# Side-chain recognition in a nanobody against LURP-one-related 7

The target was Protein LURP-one-related 7 from Arabidopsis thaliana.

Target sequence: MADSETPYHPDPEDLRRIPVDLFASKKLPGLSSGDLGFADSSEHLVFILRKSSSSLKSLLDSSGVPLFSISRLHNGVWELHKGDVEKRKDLVLTVKRTSKRFSKTESEVSFAGESSENLVIKGVPFQKSCTIYSQDSIVAQTSLMYKLRQIYVGRSKFRLTIFPGSIDHSLVVAMVAIFLQG

Starting nanobody, numbered sequentially along the chain: ELQLVESGGGLVQAGGSLTVSCAASGFTFDDYAMGWSRQAPGKERELVAGITSGGSTYYADTVKGRFTISRDNAKNTLYLQMNSLKPEDTAMYYCAADQLWGSDYSEFDYWGQGTQVTVSG

Predicted starting complex, target first:
Amino acid sequence: MADSETPYHPDPEDLRRIPVDLFASKKLPGLSSGDLGFADSSEHLVFILRKSSSSLKSLLDSSGVPLFSISRLHNGVWELHKGDVEKRKDLVLTVKRTSKRFSKTESEVSFAGESSENLVIKGVPFQKSCTIYSQDSIVAQTSLMYKLRQIYVGRSKFRLTIFPGSIDHSLVVAMVAIFLQG
Amino acid sequence: ELQLVESGGGLVQAGGSLTVSCAASGFTFDDYAMGWSRQAPGKERELVAGITSGGSTYYADTVKGRFTISRDNAKNTLYLQMNSLKPEDTAMYYCAADQLWGSDYSEFDYWGQGTQVTVSG
């Protein structure tokens, strides 16, 4: 076990131990019409959600490179695959609604392969309310920038706060995108 | 081209019921979040009810328990069943659609022309 000497240079992982905010909006610099963008606090695009066909959407990085494809199956289950919508590769996760009571919705995320840990998403999709749980810990949560008489502030529609953890931010964004559609 | 056409409005007595409909054309209806907003004279437009592409619903507190939003994807039609109507429900009712997910008052991508609902007495 090799500990570093002084002077200390922080491990990149240590720099990621604070929550990260992404701001979702359809109106961001550099965003194409029809896309939903997720930007950092400086309004630089980090992820782009784009419709590819009637039932398929792509999550792209800031350069427009496809990261995941999102599809809804006939039975209402959502699938996330690596890569472009035209040549989908490995299944990464599925999202299935497990309850809907009035306006409140609960969904379960199941990772493909050998992962045994499922996540739970709870919220009110239409109101962009979404909290992702790993057991009792919060992985990520949306919040409205301004909720007084349902007034939204500026160009951001909602904020997504991703708490420190092992789950890749692109997967969190994909799960939020799926839940808010379902 | 996406079009939304509301119908079914009219005059109804307080305590009565009415269903308004919205016929959609020019797009894949299943992919859209849909909503009903209303605007009474001299008031701001108000989101009344919404439904995501996946079927999750939302209702404003002023109508919860009295109104029911639904969609028939086979007929490309959105409905609002309004029960126990009150004079304060009098308004122009607008159908709205949003490609990715539901929006608040000003963020729907497409709007219909509206249908008038008038509750008397």
């Amino acid at each position: 076990m090799a500990d570093s000497e002084t002077p200390y240079h922080p491990d990149p992982e240590d720099l990621r131990r604070i929550p990260v905010d992404l701001f979702a909006s359809k109106k961001l610099p550099g965003l194409s019409s029809g896309d939903l963008g997720f930007a950092d606090s400086s309004e630089h695009l980090v992820f782009i959600l784009r419709k590819s066909s009637s039932s398929l959407k792509s999550l792209l990085d800031s350069s427009g490179v496809p990261l995941f494809s999102i599809s809804r199956l006939h039975n209402g289950v959502w699938e996330l695959h690596k890569g472009d919508v035209e040549k989908r590769k490995d299944l990464v996760l599925t999202v299935k609604r497990t309850s809907k009571r009035f306006s409140k919705t609960e969904s379960e995320v199941s990772f493909a392969g050998e992962s045994s840990e499922n996540l739970v998403i709870k919220g009110v999709p239409f109101q962009k309310s979404c909290t992702i749980y790993s057991q009792d810990s919060i992985v990520a949560q949306t919040s409205l920038m301004y909720k007084l008489r349902q007034i939204y502030v500026g160009r951001s529609k909602f904020r997504l706060t991703i708490f420190p953890g092992s789950i890749d931010h692109s997967l969190v964004v994909a799960m939020v995108a799926i839940f808010l559609q379902g | 081209e996406l079009q939304l056409v509301e119908s079914g409005g009219g005059l109804v007595q307080a305590g009565g019921s009415l269903t308004v409909s919205c016929a959609a054309s020019g797009f894949t209806f299943d992919d859209y979040a849909m909503g009903w907003s209303r605007q009474a004279p001299g008031k701001e437009r108000e989101l009344v009810a919404g439904i995501t592409s996946g079927g999750s619903t939302y209702y404003a507190d002023t109508v919860k328990g009295r109104f029911t939003i639904s969609r028939d994807n086979a007929k490309n039609t959105l409905y609002l069943q309004m029960n126990s109507l009150k004079p304060e429900d009098t308004a122009m009712y607008y159908c709205a659609a949003d490609q990715l997910w539901g929006s608040d008052y000003s963020e729907f991508d497409y709007w219909g022309q509206g249908t008038q609902v008038t509750v008397s007495g």

All structures and outcomes here are computed predictions, untested by experiment.

## 1. S53E

After S53E, the predicted affinity was about the same, and the starting design remained the parent. In CDR2, S53 had hydrogen-bonded to the target's R72 and Q181. Glutamate only grazed them, forming no salt bridge despite the nearby arginine.

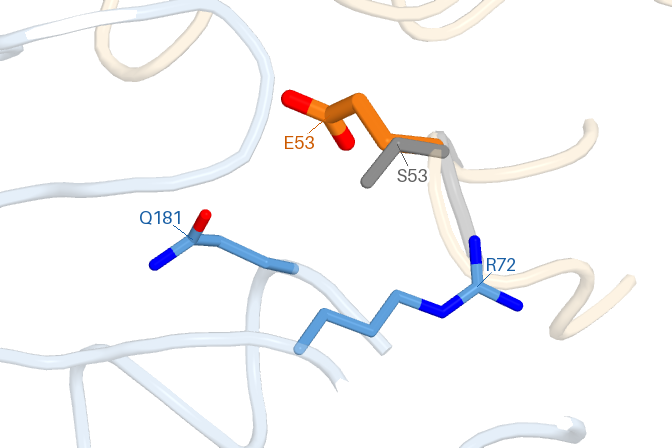
S53E beside target R72 and Q181, with the old side chain gray, the new one orange and target residues blue. Here and below, any dashes link polar atoms that lie close in one sampled model; the text goes by what most predictions agree on, which may be fewer bonds.

## 2. W101F+D104W

I'd call W101F+D104W neutral for predicted binding, and it was not kept. In CDR3, W101 had rested on a hydrophobic target patch of L36, L49, A177 and L180. The smaller phenylalanine covered the same residues and Q181. Tryptophan at 104 reached target Q127, L144 and L148, whereas aspartate had made little contact, yet the pair brought no net benefit.

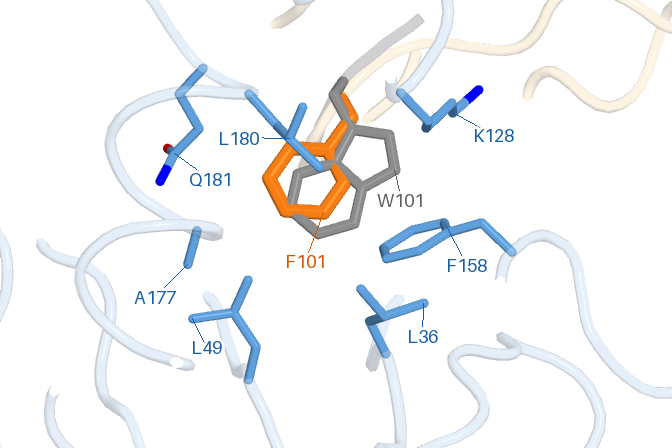
W101F among target L36, L49, A177, L180 and Q181.

## 3. W101F+D104Y

From what the model said, W101F+D104Y likely had little effect on binding, so the parent stood. F101 again occupied the hydrophobic patch, and Y104 lay against target Q127, L144 and R149. The salt bridge from binder E107 to target K157 disappeared, which may have offset the added packing.

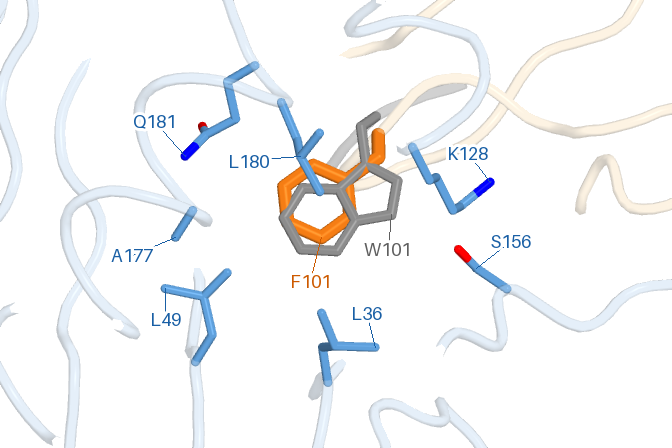
W101F with target L36, L49, K128, A177 and L180.

## 4. W101F+Y105S

After W101F+Y105S, the computed affinity was essentially unchanged, and neither swap was retained. F101 added target F158 and Q181 to the contacts tryptophan had made. Y105, also in CDR3, had only brushed target Q150, and serine made no lasting contact, suggesting that this ring was dispensable.

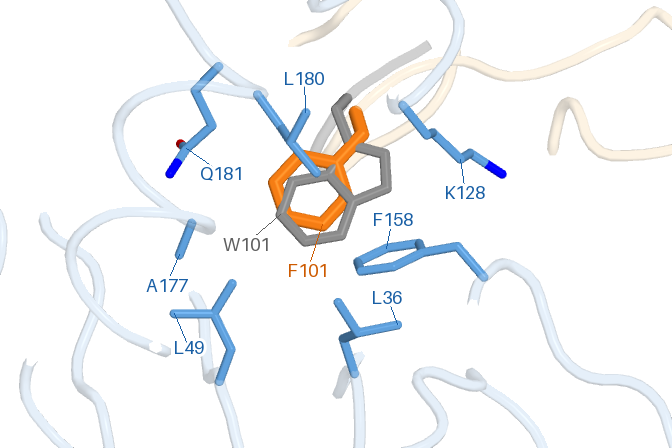
W101F with target L36, L49, F158, L180 and Q181.

## 5. D104Y+Y105Q

I'd call D104Y+Y105Q a winner for predicted binding, and it became the parent. Y104 packed against target K128, L144 and K157 and hydrogen-bonded to the K157 backbone, while Q105 found no steady partner. Tyrosine can lie along leucine and lysine carbons while offering a polar hydroxyl. However, D104Y had brought no gain alongside W101F, so any benefit seemed to depend on its neighbours in the loop.

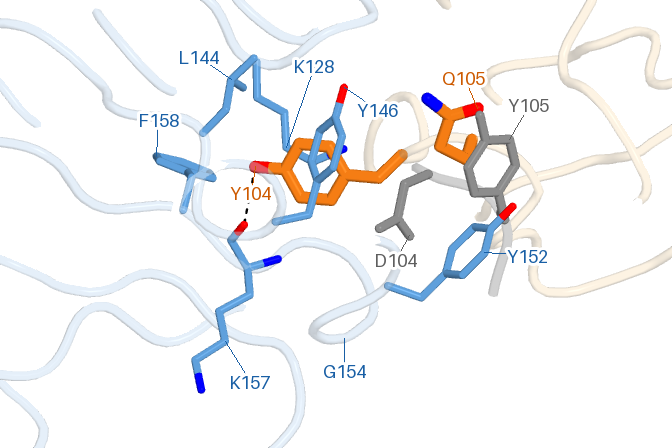
D104Y+Y105Q near target K128, L144, Y146 and K157.

## 6. W101F+S103E

According to the model, W101F+S103E likely diminished binding, and the variant was dropped. The nanobody shifted on the target. F101 kept target L36, L49 and Q181 and gained K57, but left A177 and L180. Binder S103 had skimmed target F126, Q127 and K128, whereas glutamate hydrogen-bonded to target S33. Partial withdrawal from the hydrophobic patch was a plausible cost.

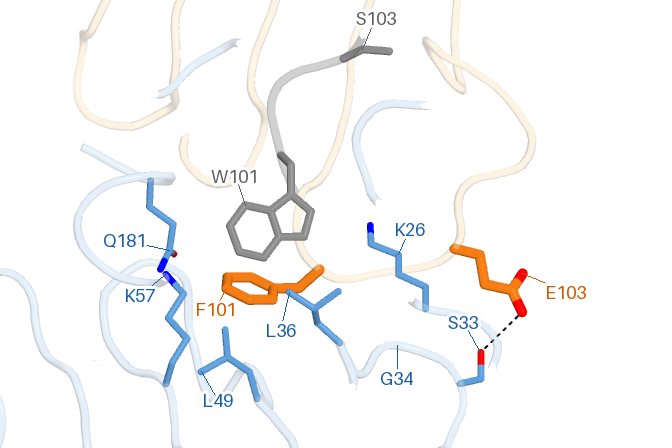
W101F+S103E near target S33, L36, L49 and K57, with the old binder laid onto the new pose.

## 7. S53E+W101F+E107D

After S53E+W101F+E107D, the predicted affinity was slightly higher, and all three swaps were carried forward. F101 retained the whole hydrophobic patch, added target F158 and K128, and hydrogen-bonded to K128 through its backbone. E53 held target R72 and Q181 through backbone hydrogen bonds. The shorter D107 gave up glutamate's packing against target Y152 and G154. The small gain could not be assigned to any one swap.

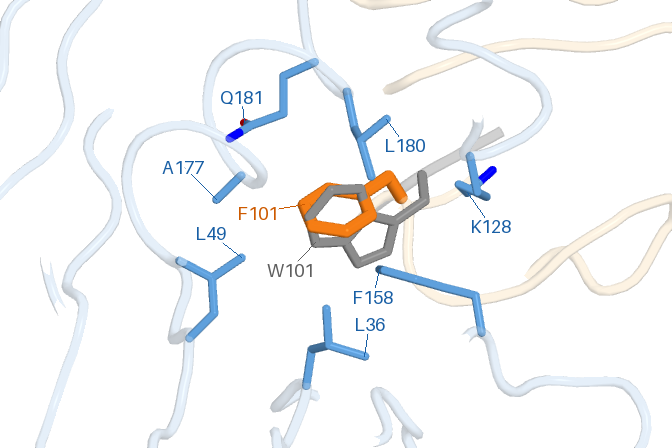
W101F amid target L36, L49, K128, F158, A177 and L180.

## 8. D30E+L100E+F101Y+F108I

I'd call D30E+L100E+F101Y+F108I a loser for predicted binding, and the parent stayed. The binder moved, and CDR3 left the hydrophobic patch. L100 had lain against target D35, L36, L49 and K57, but glutamate turned to S25, K26, K27 and S156. Y101 moved to target Y146 and R155, and I108 lost phenylalanine's contact with target F126. In CDR1, E30 gained a salt bridge to target K51, apparently too little to repay so much lost nonpolar packing.

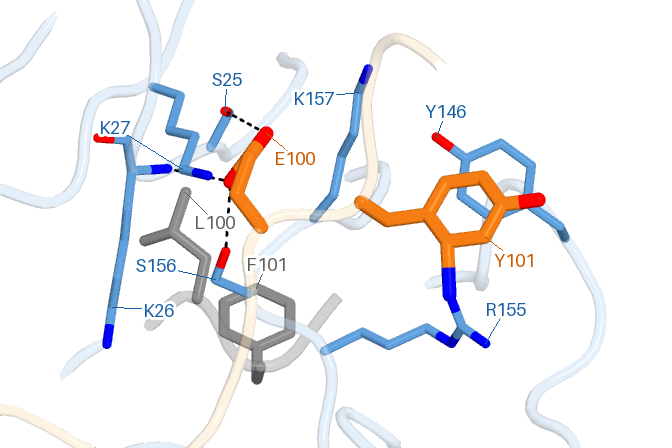
L100E+F101Y near target S25, K26, Y146 and R155, with the old binder laid onto the new pose.

## 9. L100Y+S103E+Q105S+S106G

The model indicated that L100Y+S103E+Q105S+S106G likely enhanced binding, and this variant became the parent. Y100 preserved leucine's packing against target D35, L36 and L49 and added hydrogen bonds to the backbones of G34 and K51. E103 formed a salt bridge with target K128, replacing serine's backbone hydrogen bond, and binder E53 now paired with target R72. Positions 105 and 106 had no steady contact before or after. Both the ring and the charge pairing may have helped, although E103 had also appeared in the unfavorable variant 6, without this bridge.

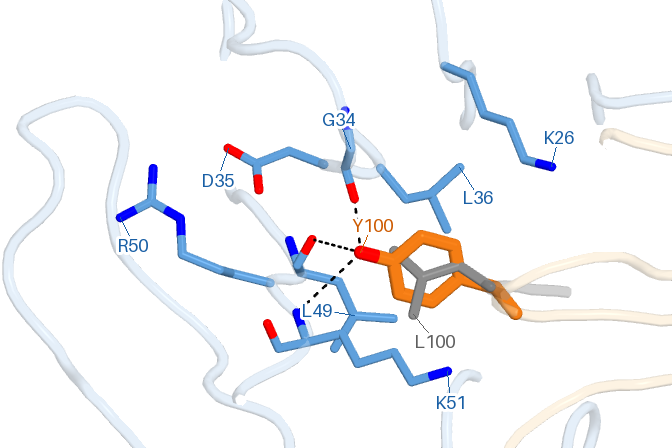
L100Y beside target G34, D35, L36, L49 and K51.

## 10. F27R+G35A+Y100W

After F27R+G35A+Y100W, the modelled affinity was higher, and the swaps were kept. W100 retained the hydrogen bond to target G34 and the packing against D35, L36, L49 and K51, while spreading to K26, R50, K57 and Q181. A broad indole plausibly suited this mixture of leucines and long charged side chains. In CDR1, position 27 remained without a stable contact and A35 only grazed target F126, though either could have acted through the binder's own shape.

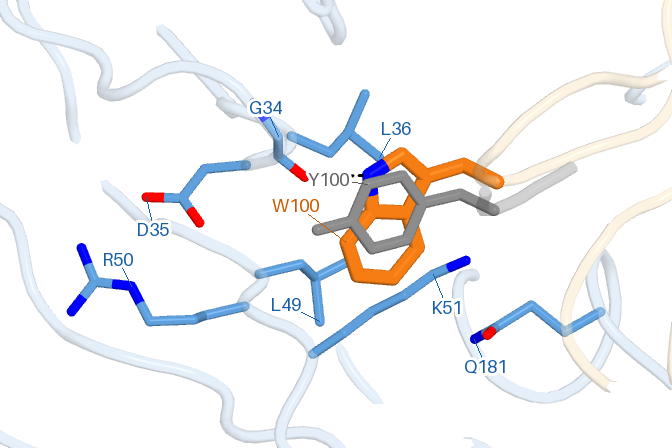
Y100W beside target G34, L36, L49, R50, K51 and Q181.

## 11. D30E

I'd call D30E neutral for expected binding, and it was not adopted. D30 had scarcely reached target S54 and R72, whereas the longer glutamate hydrogen-bonded to S54. Its binder neighbour D31 lost a salt bridge to target K51, so one polar interaction seemed to be traded for another.

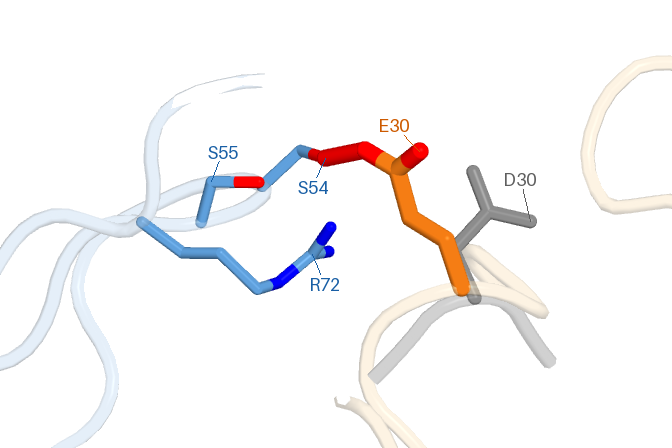
D30E near target S54, S55 and R72.

## 12. A35G+D107Y

From what the model said, A35G+D107Y likely weakened binding, and the parent was retained. Y107 exchanged aspartate's hydrogen bond to target S156 for packing and a hydrogen bond with R155. Glycine lost alanine's light touch on target F126, while binder L47 and T52 lost their packing against target F126 and P125, respectively. Loosening there may have outweighed the new contacts, but the swaps were not tested separately.

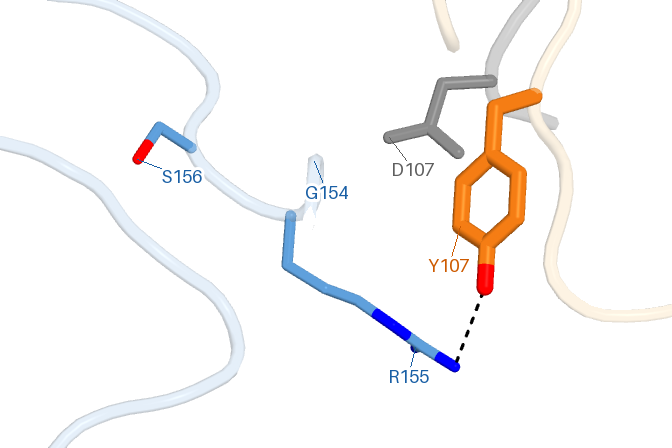
D107Y near target G154, R155 and S156.

## 13. Y104W

After Y104W, the predicted affinity was slightly lower, so tyrosine stayed. Y104 had by now settled against target Q127 and Y146. Tryptophan lay instead against K128, L144 and K157, and the salt bridge from binder E103 to target K128 was lost. The larger ring may have disturbed that pairing.

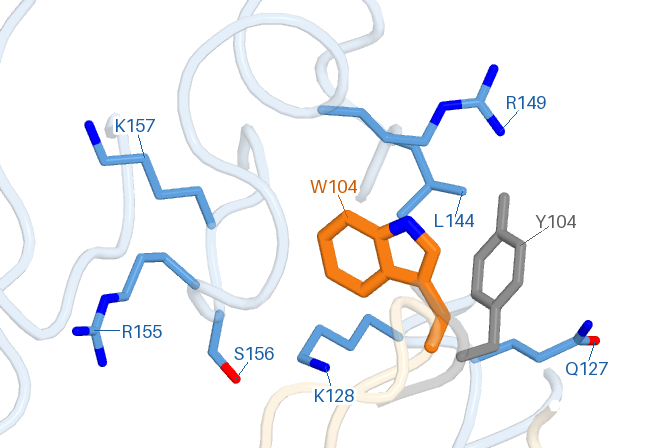
Y104W among target Q127, K128, L144 and K157.

## 14. Y104W+S105D+G106S

I'd call Y104W+S105D+G106S neutral for predicted binding, and the parent was unchanged. This time W104 kept tyrosine's target partners, Q127 and Y146, and added K128, L144 and M145. D105 had no lasting contact, and S106 merely brushed target R155. The neighbouring swaps may have helped the loop accommodate tryptophan, but its wider contact brought no advantage.

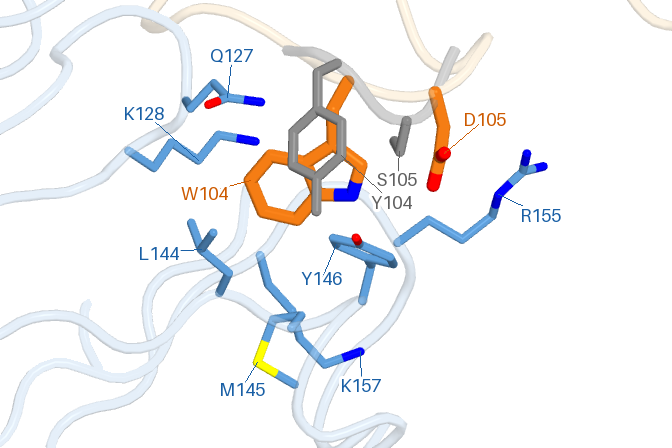
Y104W+S105D near target Q127, K128, L144, M145 and Y146.

## The final design and what the target favored

Variant 10 was the best overall, with a confidently modelled interface and far better predicted binding than the start. It carried F27R+G35A+S53E+L100W+W101F+S103E+D104Y+Y105S+S106G+E107D.

Final sequence: ELQLVESGGGLVQAGGSLTVSCAASGRTFDDYAMAWSRQAPGKERELVAGITEGGSTYYADTVKGRFTISRDNAKNTLYLQMNSLKPEDTAMYYCAADQWFGEYSGDFDYWGQGTQVTVSG

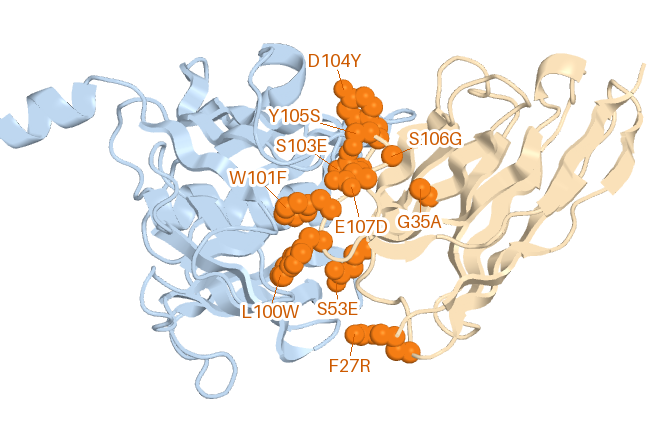
The final complex, with the target pale blue, the binder pale orange and side chains that differ from the start as orange spheres.

The predictions favored aromatic residues at binder positions 100 and 101, covering the target surface around L36, L49, F158, A177 and L180. Tryptophan occupied 100 in the best design, while either phenylalanine or tryptophan served at 101. Another packing site, around target P125 and F126, was held by binder L47, T52, Y58 and F108. At binder position 104, tyrosine was slightly preferred to tryptophan when compared alone.

Around these sites, the predictions favored acidic side chains facing basic target residues: D31 with K51, E53 with K57 and R72, D98 and D109 with K26, and E103 with K128. The binder's small G54, G55 and S56 supplied hydrogen bonds from CDR2, while positions 105 and 106 needed no direct contact.

The predictions argued against combinations that pulled CDR3 off the hydrophobic patch, such as the one placing glutamate at 100, or that loosened packing around target F126. Extra contacts at the edge did not by themselves improve predicted binding, and the same swap could fare differently with different neighbours.